Editing an antibody Fv against ribosomal protein bL21

The target is large ribosomal subunit protein bL21 from Corynebacterium aurimucosum.

Target sequence: MYAIVKTGGKQYKVAEGDLVKVEKIEGEPGSSVALTPVLLVDGATVKSKAADLEKVSVSAEIVEQGKGPKIDILKYKNKTGYKRRLGHRQPVTTLKITGIK

Starting Fv (heavy chain H: and light chain L:, each numbered sequentially): VH: EVQLEQSGAELMKPGASVKISCKATGYTFTKFFMEWIKQRPGHSLEWIGEILPKNGDTYYNEKVKGKVTFTADASSNTAYMQLSSLTSEDSAVYYCAREKHGADYWGQGTTLTVSS VL: DIELTQSPATLSVTPGDSVSLSCRASQSVIYVLHWYQQKSHESPRLLIKYASRLQSGIPSRFSGSGSGTDFTLSINSVETEDFGVYFCQQARIRPNTFGGGTKLDIK

Predicted structure:
């Protein structure tokens, strides 16, 4: 059984016991949060309509608040044709998926 | 300062029921799972299950199906575990513990003795 | 259920020795594994969380390593207060099972 959840404008495939890095969700490490399902797949059963998903609950525990992988962001200054590289790491939250019900 | 204070030792007869309490102070009771763990003399720790006081969500070890019920009272910051249909196999020390990246604070334990 | 096998069952050492305790899972727990110490007549105490993160207030002579199915708790220069029983616990998939324990005894 798995679900697709939407948070921070992105979608993630999750199953119980998964560790998933998502865009930052506010909360202290160790606390529980709820995730919004957009799809549930349980064997041959698929729930995708909002009415069917109203009773679906996806829960997670915050494992860590941190930074994602470093990426290079190219910026051009003053149209002189040179560029600067800025290191950037998105704020991320590591979640342990604790239940899909 | 986080503290979990459990109710006192219990001496019970087979077939009875018992309710063990765990009062939490020093943190936001509703944010974290409360764990319940059993330890029989000379045995390892056995995970019984957990409750999230915020919404009353419970998860039980399948081995305790029908024997254990968890409740939580947010107004008194107290979690409860009820054991029913007691047998000698229920004689153990029972712990409550707060789940925050592992069981980081534990109650002092409640000794349950079931004897005929 | 995920089984955790701890070895050795008992380890006898002299204070000052360095030791390693093993915990092996029957299936992957990624890194969702915690270590506890229990002294006689006391509640367990959390030592290591998520395989390698030292709990606040625990001496730095304790460390944890491993991932997947094989995990190790290390104690560098054992002190007399370290004798007791050590348990691992997985919390990836319910039920959140414990290992059988390793007893650390004075030699």
């Amino acid at each position: 059984m798995y679900a697709i959840v939407k948070t921070g404008g992105k979608q993630y495939k999750v199953a119980e016991g998964d560790l998933v890095k998502v865009e930052k969700i506010e909360g202290e490490p160790g606390s529980s949060v709820a995730l919004t399902p957009v799809l549930l797949v349980d064997g041959a059963t698929v729930k995708s309509k909002a009415a069917d998903l109203e009773k679906v609950s996806v829960s997670a525990e915050i494992v860590e608040q941190g930074k994602g992988p470093k990426i290079d962001i190219l910026k051009y200054k003053n149209k002189t044709g040179y560029k600067r590289r800025l290191g950037h790491r998105q704020p991320v939250t590591t979640l342990k998926i604790t239940g899909i019900k | 300062e986080v503290q979990l204070e459990q109710s006192g030792a219990e001496l019970m007869k087979p077939g009875a029921s018992v309710k063990i309490s765990c009062k939490a102070t020093g943190y936001t009771f509703t944010k974290f799972f409360m764990e319940w763990i059993k330890q029989r003399p000379g045995h390892s720790l056995e995970w019984i299950g957990e409750i999230l006081p915020k919404n009353g969500d419970t998860y039980y070890n399948e081995k305790v199906k029908g024997k254990v019920t968890f409740t939580a009272d947010a107004s008194s910051n107290t979690a409860y575990m009820q054991l029913s249909s007691l047998t000698s196999e229920d004689s153990a020390v029972y712990y409550c513990a707060r789940e925050k990246h592992g069981a980081d604070y534990w109650g002092q334990g409640t000794t349950l003795t079931v004897s005929s | 259920d995920i089984e955790l096998t701890q070895s050795p069952a008992t380890l006898s050492v002299t204070p000052g020795d360095s030791v390693s305790l093993s915990c092996r899972a029957s299936q992957s727990v990624i890194y969702v594994l915690h270590w506890y110490q229990q002294k006689s007549h006391e509640s367990p105490r959390l030592l290591i969380k998520y395989a390698s993160r030292l709990q606040s207030g625990i001496p730095s002579r304790f460390s944890g390593s491993g991932s997947g199915t094989d995990f190790t708790l290390s104690i560098n220069s054992v002190e007399t207060e370290d004798f007791g029983v050590y348990f691992c616990q997985q919390a990836r998939i319910r039920p959140n099972t414990f290992g059988g324990g390793t007893k650390l005894d004075i030699k």

All structures and binding outcomes here were computed, and none was measured.

1. The edit H:Y59->R in CDR-H2 was predicted to improve binding. The tyrosine had rested against target K101, whereas the arginine formed a salt bridge with target E16. Neighbouring H:T58 gained a backbone hydrogen bond to target K101. These gains apparently outweighed hydrogen bonds lost at L:Y50 and L:R53, and the variant became the best design so far.

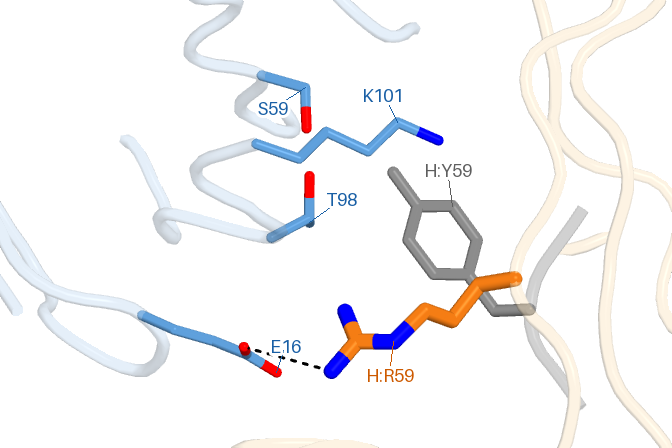
H:Y59->R with target E16, S59, T98 and K101; in the close-ups, the old side chain is gray, the new one orange and target residues blue. In every panel, a dashed line is a polar contact in that particular model; the description keeps to bonds found in a majority of the models.

2. For L:Y50->P in CDR-L2, the predicted effect was strongly negative. The tyrosine had lain against target V63, and with proline the complex could not be modelled reliably. Proline removes the aromatic surface and constrains the backbone, either of which may have mattered. The edit was dropped.

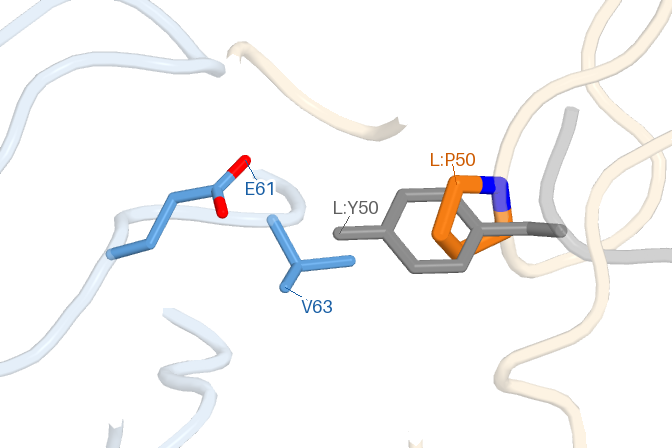
L:Y50->P beside target E61 and V63.

3. Together, L:V32->I in CDR-L1 and L:R92->H in CDR-L3 were predicted to impair binding severely. The valine had touched target L19 and K96, while the arginine had hydrogen-bonded to the backbone of target G17. No dependable binding arrangement emerged, so isoleucine's extra bulk and histidine's shorter reach both remained possible causes. Neither edit was kept.

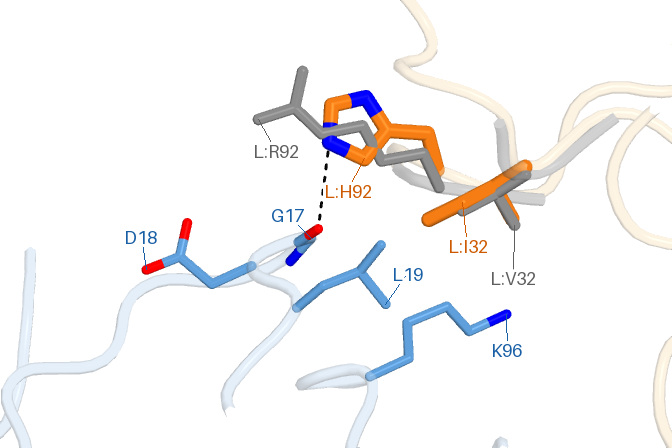
L:V32->I and L:R92->H with target G17, D18, L19 and K96.

4. In CDR-H3, H:K100->M had a large negative predicted effect. The lysine had formed a salt bridge with target E28, and the variant had no convincing placement on the target. Methionine retains much of lysine's length without the charge, perhaps leaving bulk that nothing compensated for. The lysine stayed.

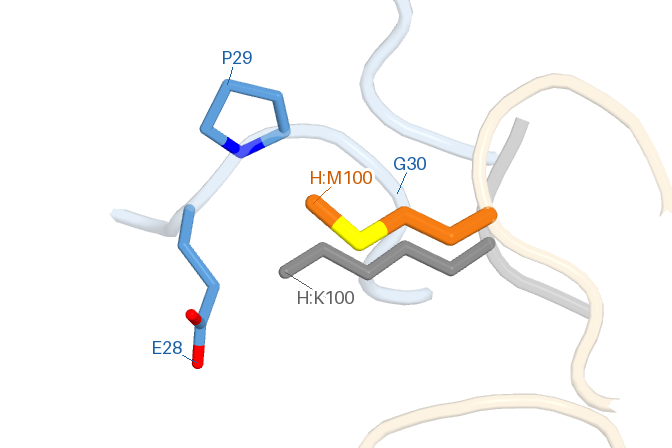
H:K100->M near target E28, P29 and G30.

5. Combining H:T58->D in CDR-H2 with H:K100->A was predicted to improve binding. The aspartate kept threonine's backbone hydrogen bond to target K101 and added a salt bridge to it. The alanine gave up the pairing with target E28 and nestled against target G30, so that pairing was evidently dispensable here. Elsewhere, H:D57 gained a hydrogen bond to target S59. The credit could not be divided between the edits, and both entered the best design so far.

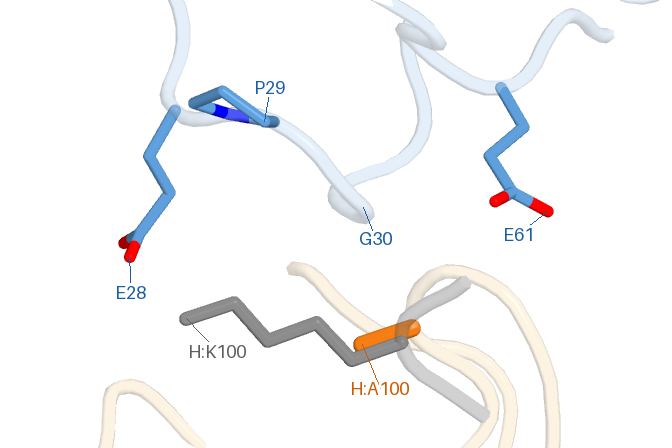
H:K100->A with target E28, P29, G30 and E61.

6. The predicted effect of H:H101->Y in CDR-H3 was negative. Histidine had touched target P29, G30 and V63 and hydrogen-bonded to the target backbone at G30, I62 and V63. Tyrosine retained only the V63 contact and a hydrogen bond from its own backbone to target E61, and H:D58 lost its salt bridge. The larger ring probably fitted poorly, and it was not adopted.

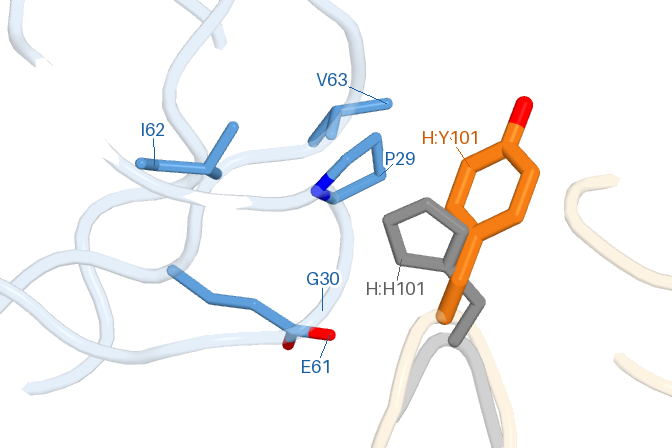
H:H101->Y among target P29, G30, E61, I62 and V63.

7. H:A100->G left predicted binding essentially unchanged. Without alanine's methyl group, the residue only grazed target G30. H:D58 lost its salt bridge, while H:E99 and L:V32 gained contact with target E61 and L19, respectively. Either small residue seemed acceptable, and alanine was retained.

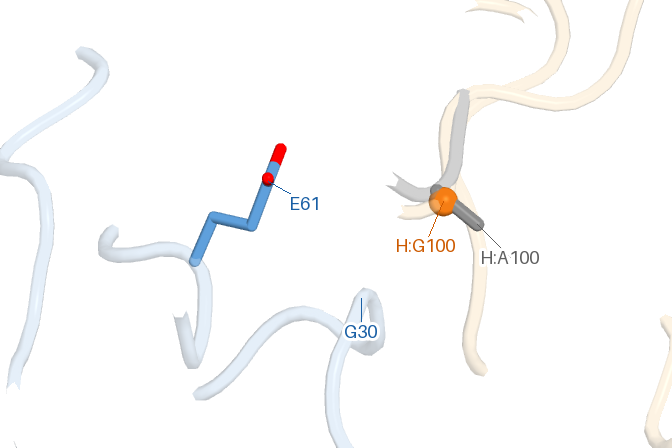
H:A100->G beside target G30 and E61.

8. A variant with H:F32->W in CDR-H1 and L:A91->V in CDR-L3 was predicted to impair binding greatly. Tryptophan kept phenylalanine's contacts with target E28 and G30 but not S31, and H:K31, H:F33 and H:L52 all lost their hold on target S32. Valine preserved alanine's backbone hydrogen bond to target K96. The larger ring may have displaced the heavy chain, although the valine could not be excluded as a cause. Both edits were discarded.

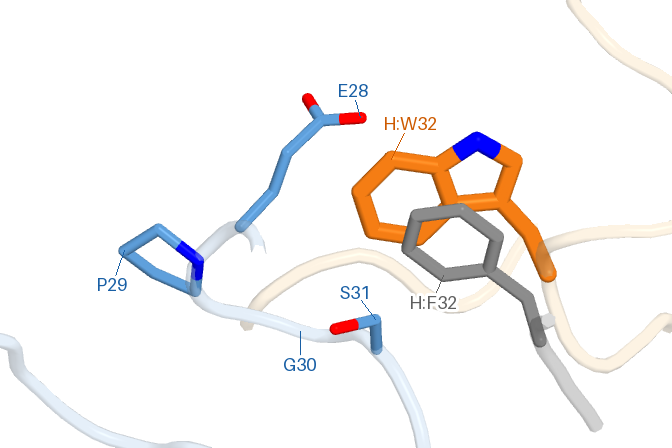
H:F32->W with target E28, P29, G30 and S31.

9. With H:H101->G, the predicted effect was positive. All of histidine's side-chain contacts disappeared, as did the H:D58 salt bridge, but the backbone hydrogen bond to target E61 survived. H:E99 now lay against target E61, and L:V32 against target L19. The contacts alone did not explain the gain; removing the side chain may have let the loop settle more comfortably. This variant became the best design so far.

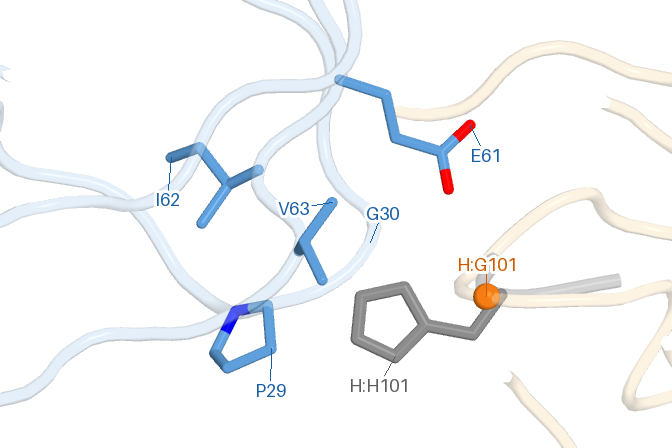
H:H101->G with target P29, G30, E61, I62 and V63.

10. Pairing L:Y31->P in CDR-L1 with L:R94->H in CDR-L3 was predicted to impair binding. Proline still touched target L19, as tyrosine had, but neighbouring L:I30 no longer did. Histidine kept arginine's backbone hydrogen bond to target E16 while losing the salt bridge to it and the contacts with target T98, as might be expected of a shorter, mostly neutral side chain. Either edit could have contributed, and neither was carried forward.

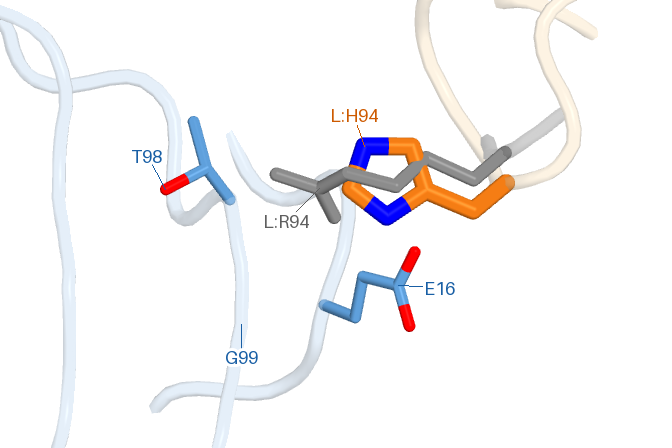
L:R94->H near target E16, T98 and G99.

11. H:D58->G had a negative predicted effect. The aspartate's backbone had hydrogen-bonded to target K101, which glycine scarcely reached, and H:D57 lost its hydrogen bond to target S59. Since threonine had also supported the backbone bond, glycine's flexibility may have loosened this stretch of CDR-H2. The aspartate remained.

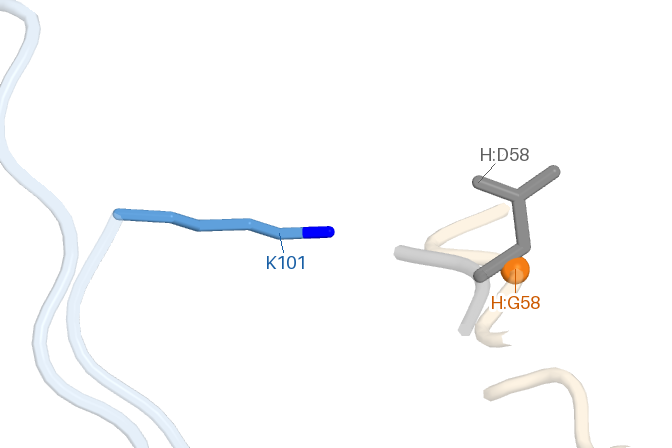
H:D58->G beside target K101.

12. Binding was predicted to suffer when H:F32->H was combined with the reversion H:R59->Y. Histidine gained a hydrogen bond to the backbone of target G30 but lost phenylalanine's contact with target E28. In the best design so far, the arginine hydrogen-bonded to target S59 and T98; tyrosine merely leaned on target K101, and H:D57 lost its bonds to target S59 and K101. This agreed with the first variant's preference for arginine, though it did not isolate it. The pair was set aside.

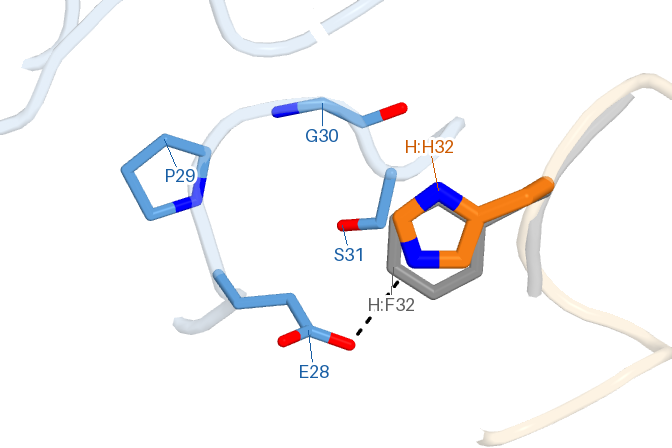
H:F32->H with target E28, P29, G30 and S31.

13. For L:Y50->L, the predicted effect was heavily negative. The tyrosine had hydrogen-bonded to target E61 and covered target V63, and the leucine variant yielded no trustworthy complex. Alongside the proline result, this suggested that the aromatic ring, its hydroxyl or both were needed, and that hydrophobicity alone was insufficient. Tyrosine was kept.

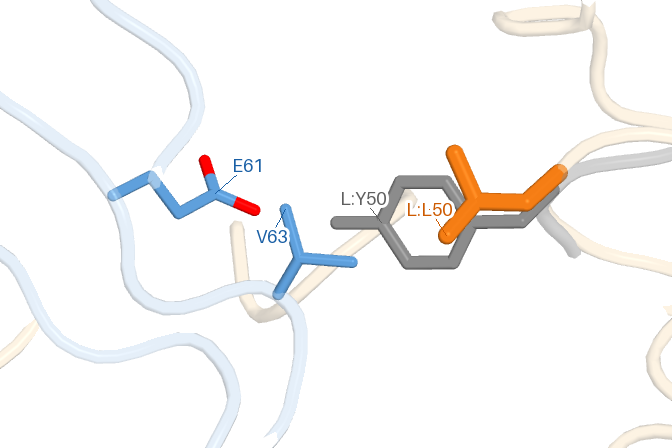
L:Y50->L, overlaid on the earlier design's pose, with target E61 and V63.

14. L:R53->L in CDR-L2 and L:R92->F were jointly predicted to impair binding sharply. L:R53 had formed a salt bridge with target E64, whereas leucine found no lasting partner. Phenylalanine still touched target G17 but could not supply arginine's hydrogen bond to its backbone. Contacts with target E16 and L19 also thinned. Losing polar groups was a plausible cause, though the edits' shares were unknown, and both were rejected.

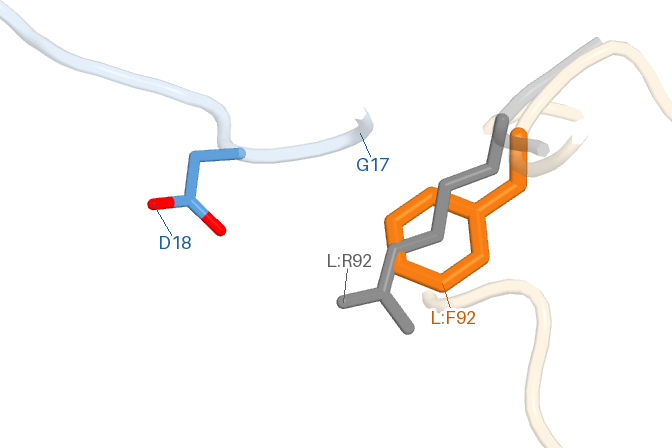
L:R92->F beside target G17 and D18.

15. H:G101->K was predicted to impair binding by a wide margin. Glycine's backbone had hydrogen-bonded to target E61, and with lysine the Fv could not be placed with confidence. Acidic target E61 and E64 might seem inviting to a lysine, but the series at this position suggested limited room: glycine fared best, histidine next, and the longer tyrosine and lysine worse. Glycine stayed.

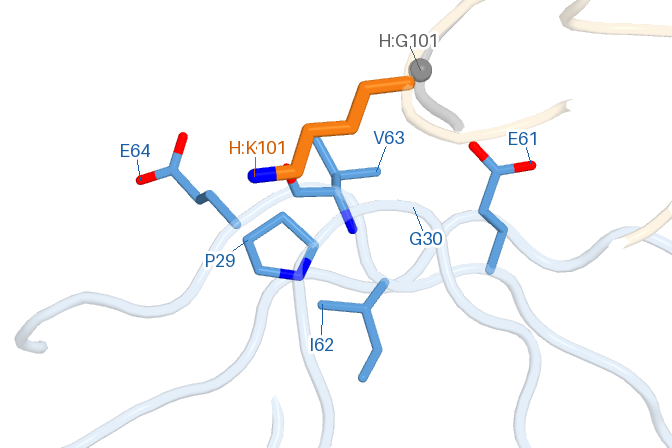
H:G101->K, overlaid on the earlier design's pose, with target P29, G30, E61, I62, V63 and E64.

The best design overall was variant 9, carrying H:T58->D, H:Y59->R, H:K100->A and H:H101->G. Its interface was modelled with confidence, and it was predicted to bind far better than the starting Fv.

Final sequence: VH: EVQLEQSGAELMKPGASVKISCKATGYTFTKFFMEWIKQRPGHSLEWIGEILPKNGDDRYNEKVKGKVTFTADASSNTAYMQLSSLTSEDSAVYYCAREAGGADYWGQGTTLTVSS VL: DIELTQSPATLSVTPGDSVSLSCRASQSVIYVLHWYQQKSHESPRLLIKYASRLQSGIPSRFSGSGSGTDFTLSINSVETEDFGVYFCQQARIRPNTFGGGTKLDIK

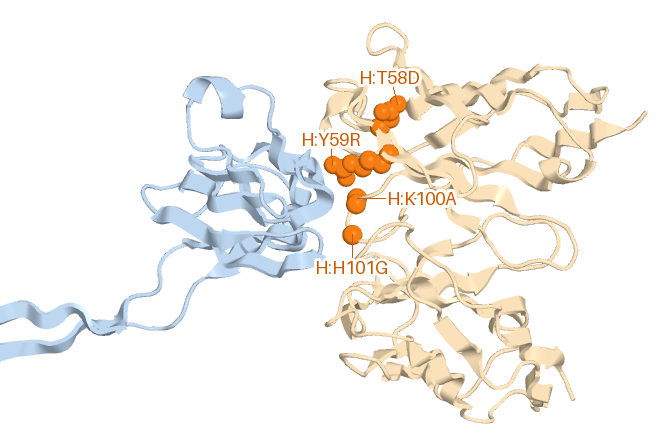
The final complex, with the target pale blue, the binder pale orange and side chains that differ from the start as orange spheres.

Against this target, the predictions favored small residues at the tip of CDR-H3: alanine or glycine at H:100 beside target G30, and glycine at H:101, whose backbone bonded to target E61. In CDR-H2, they favored arginine at H:59 for hydrogen bonds to target S59 and T98, with aspartates at H:57 and H:58 facing target K101. In the light chain, the clearest preference was for tyrosine at L:50, against target E61 and V63.

Evidence from paired edits, and therefore less certain, supported keeping H:F32 against target E28, G30 and S31, and the hydrophobic CDR-L1 residues around target L19. It also supported long, positive side chains at L:53, L:92 and L:94, reaching target E64, G17 and E16, respectively. The predictions argued against methionine at H:100, long or bulky side chains at H:101, glycine at H:58, and proline or leucine at L:50.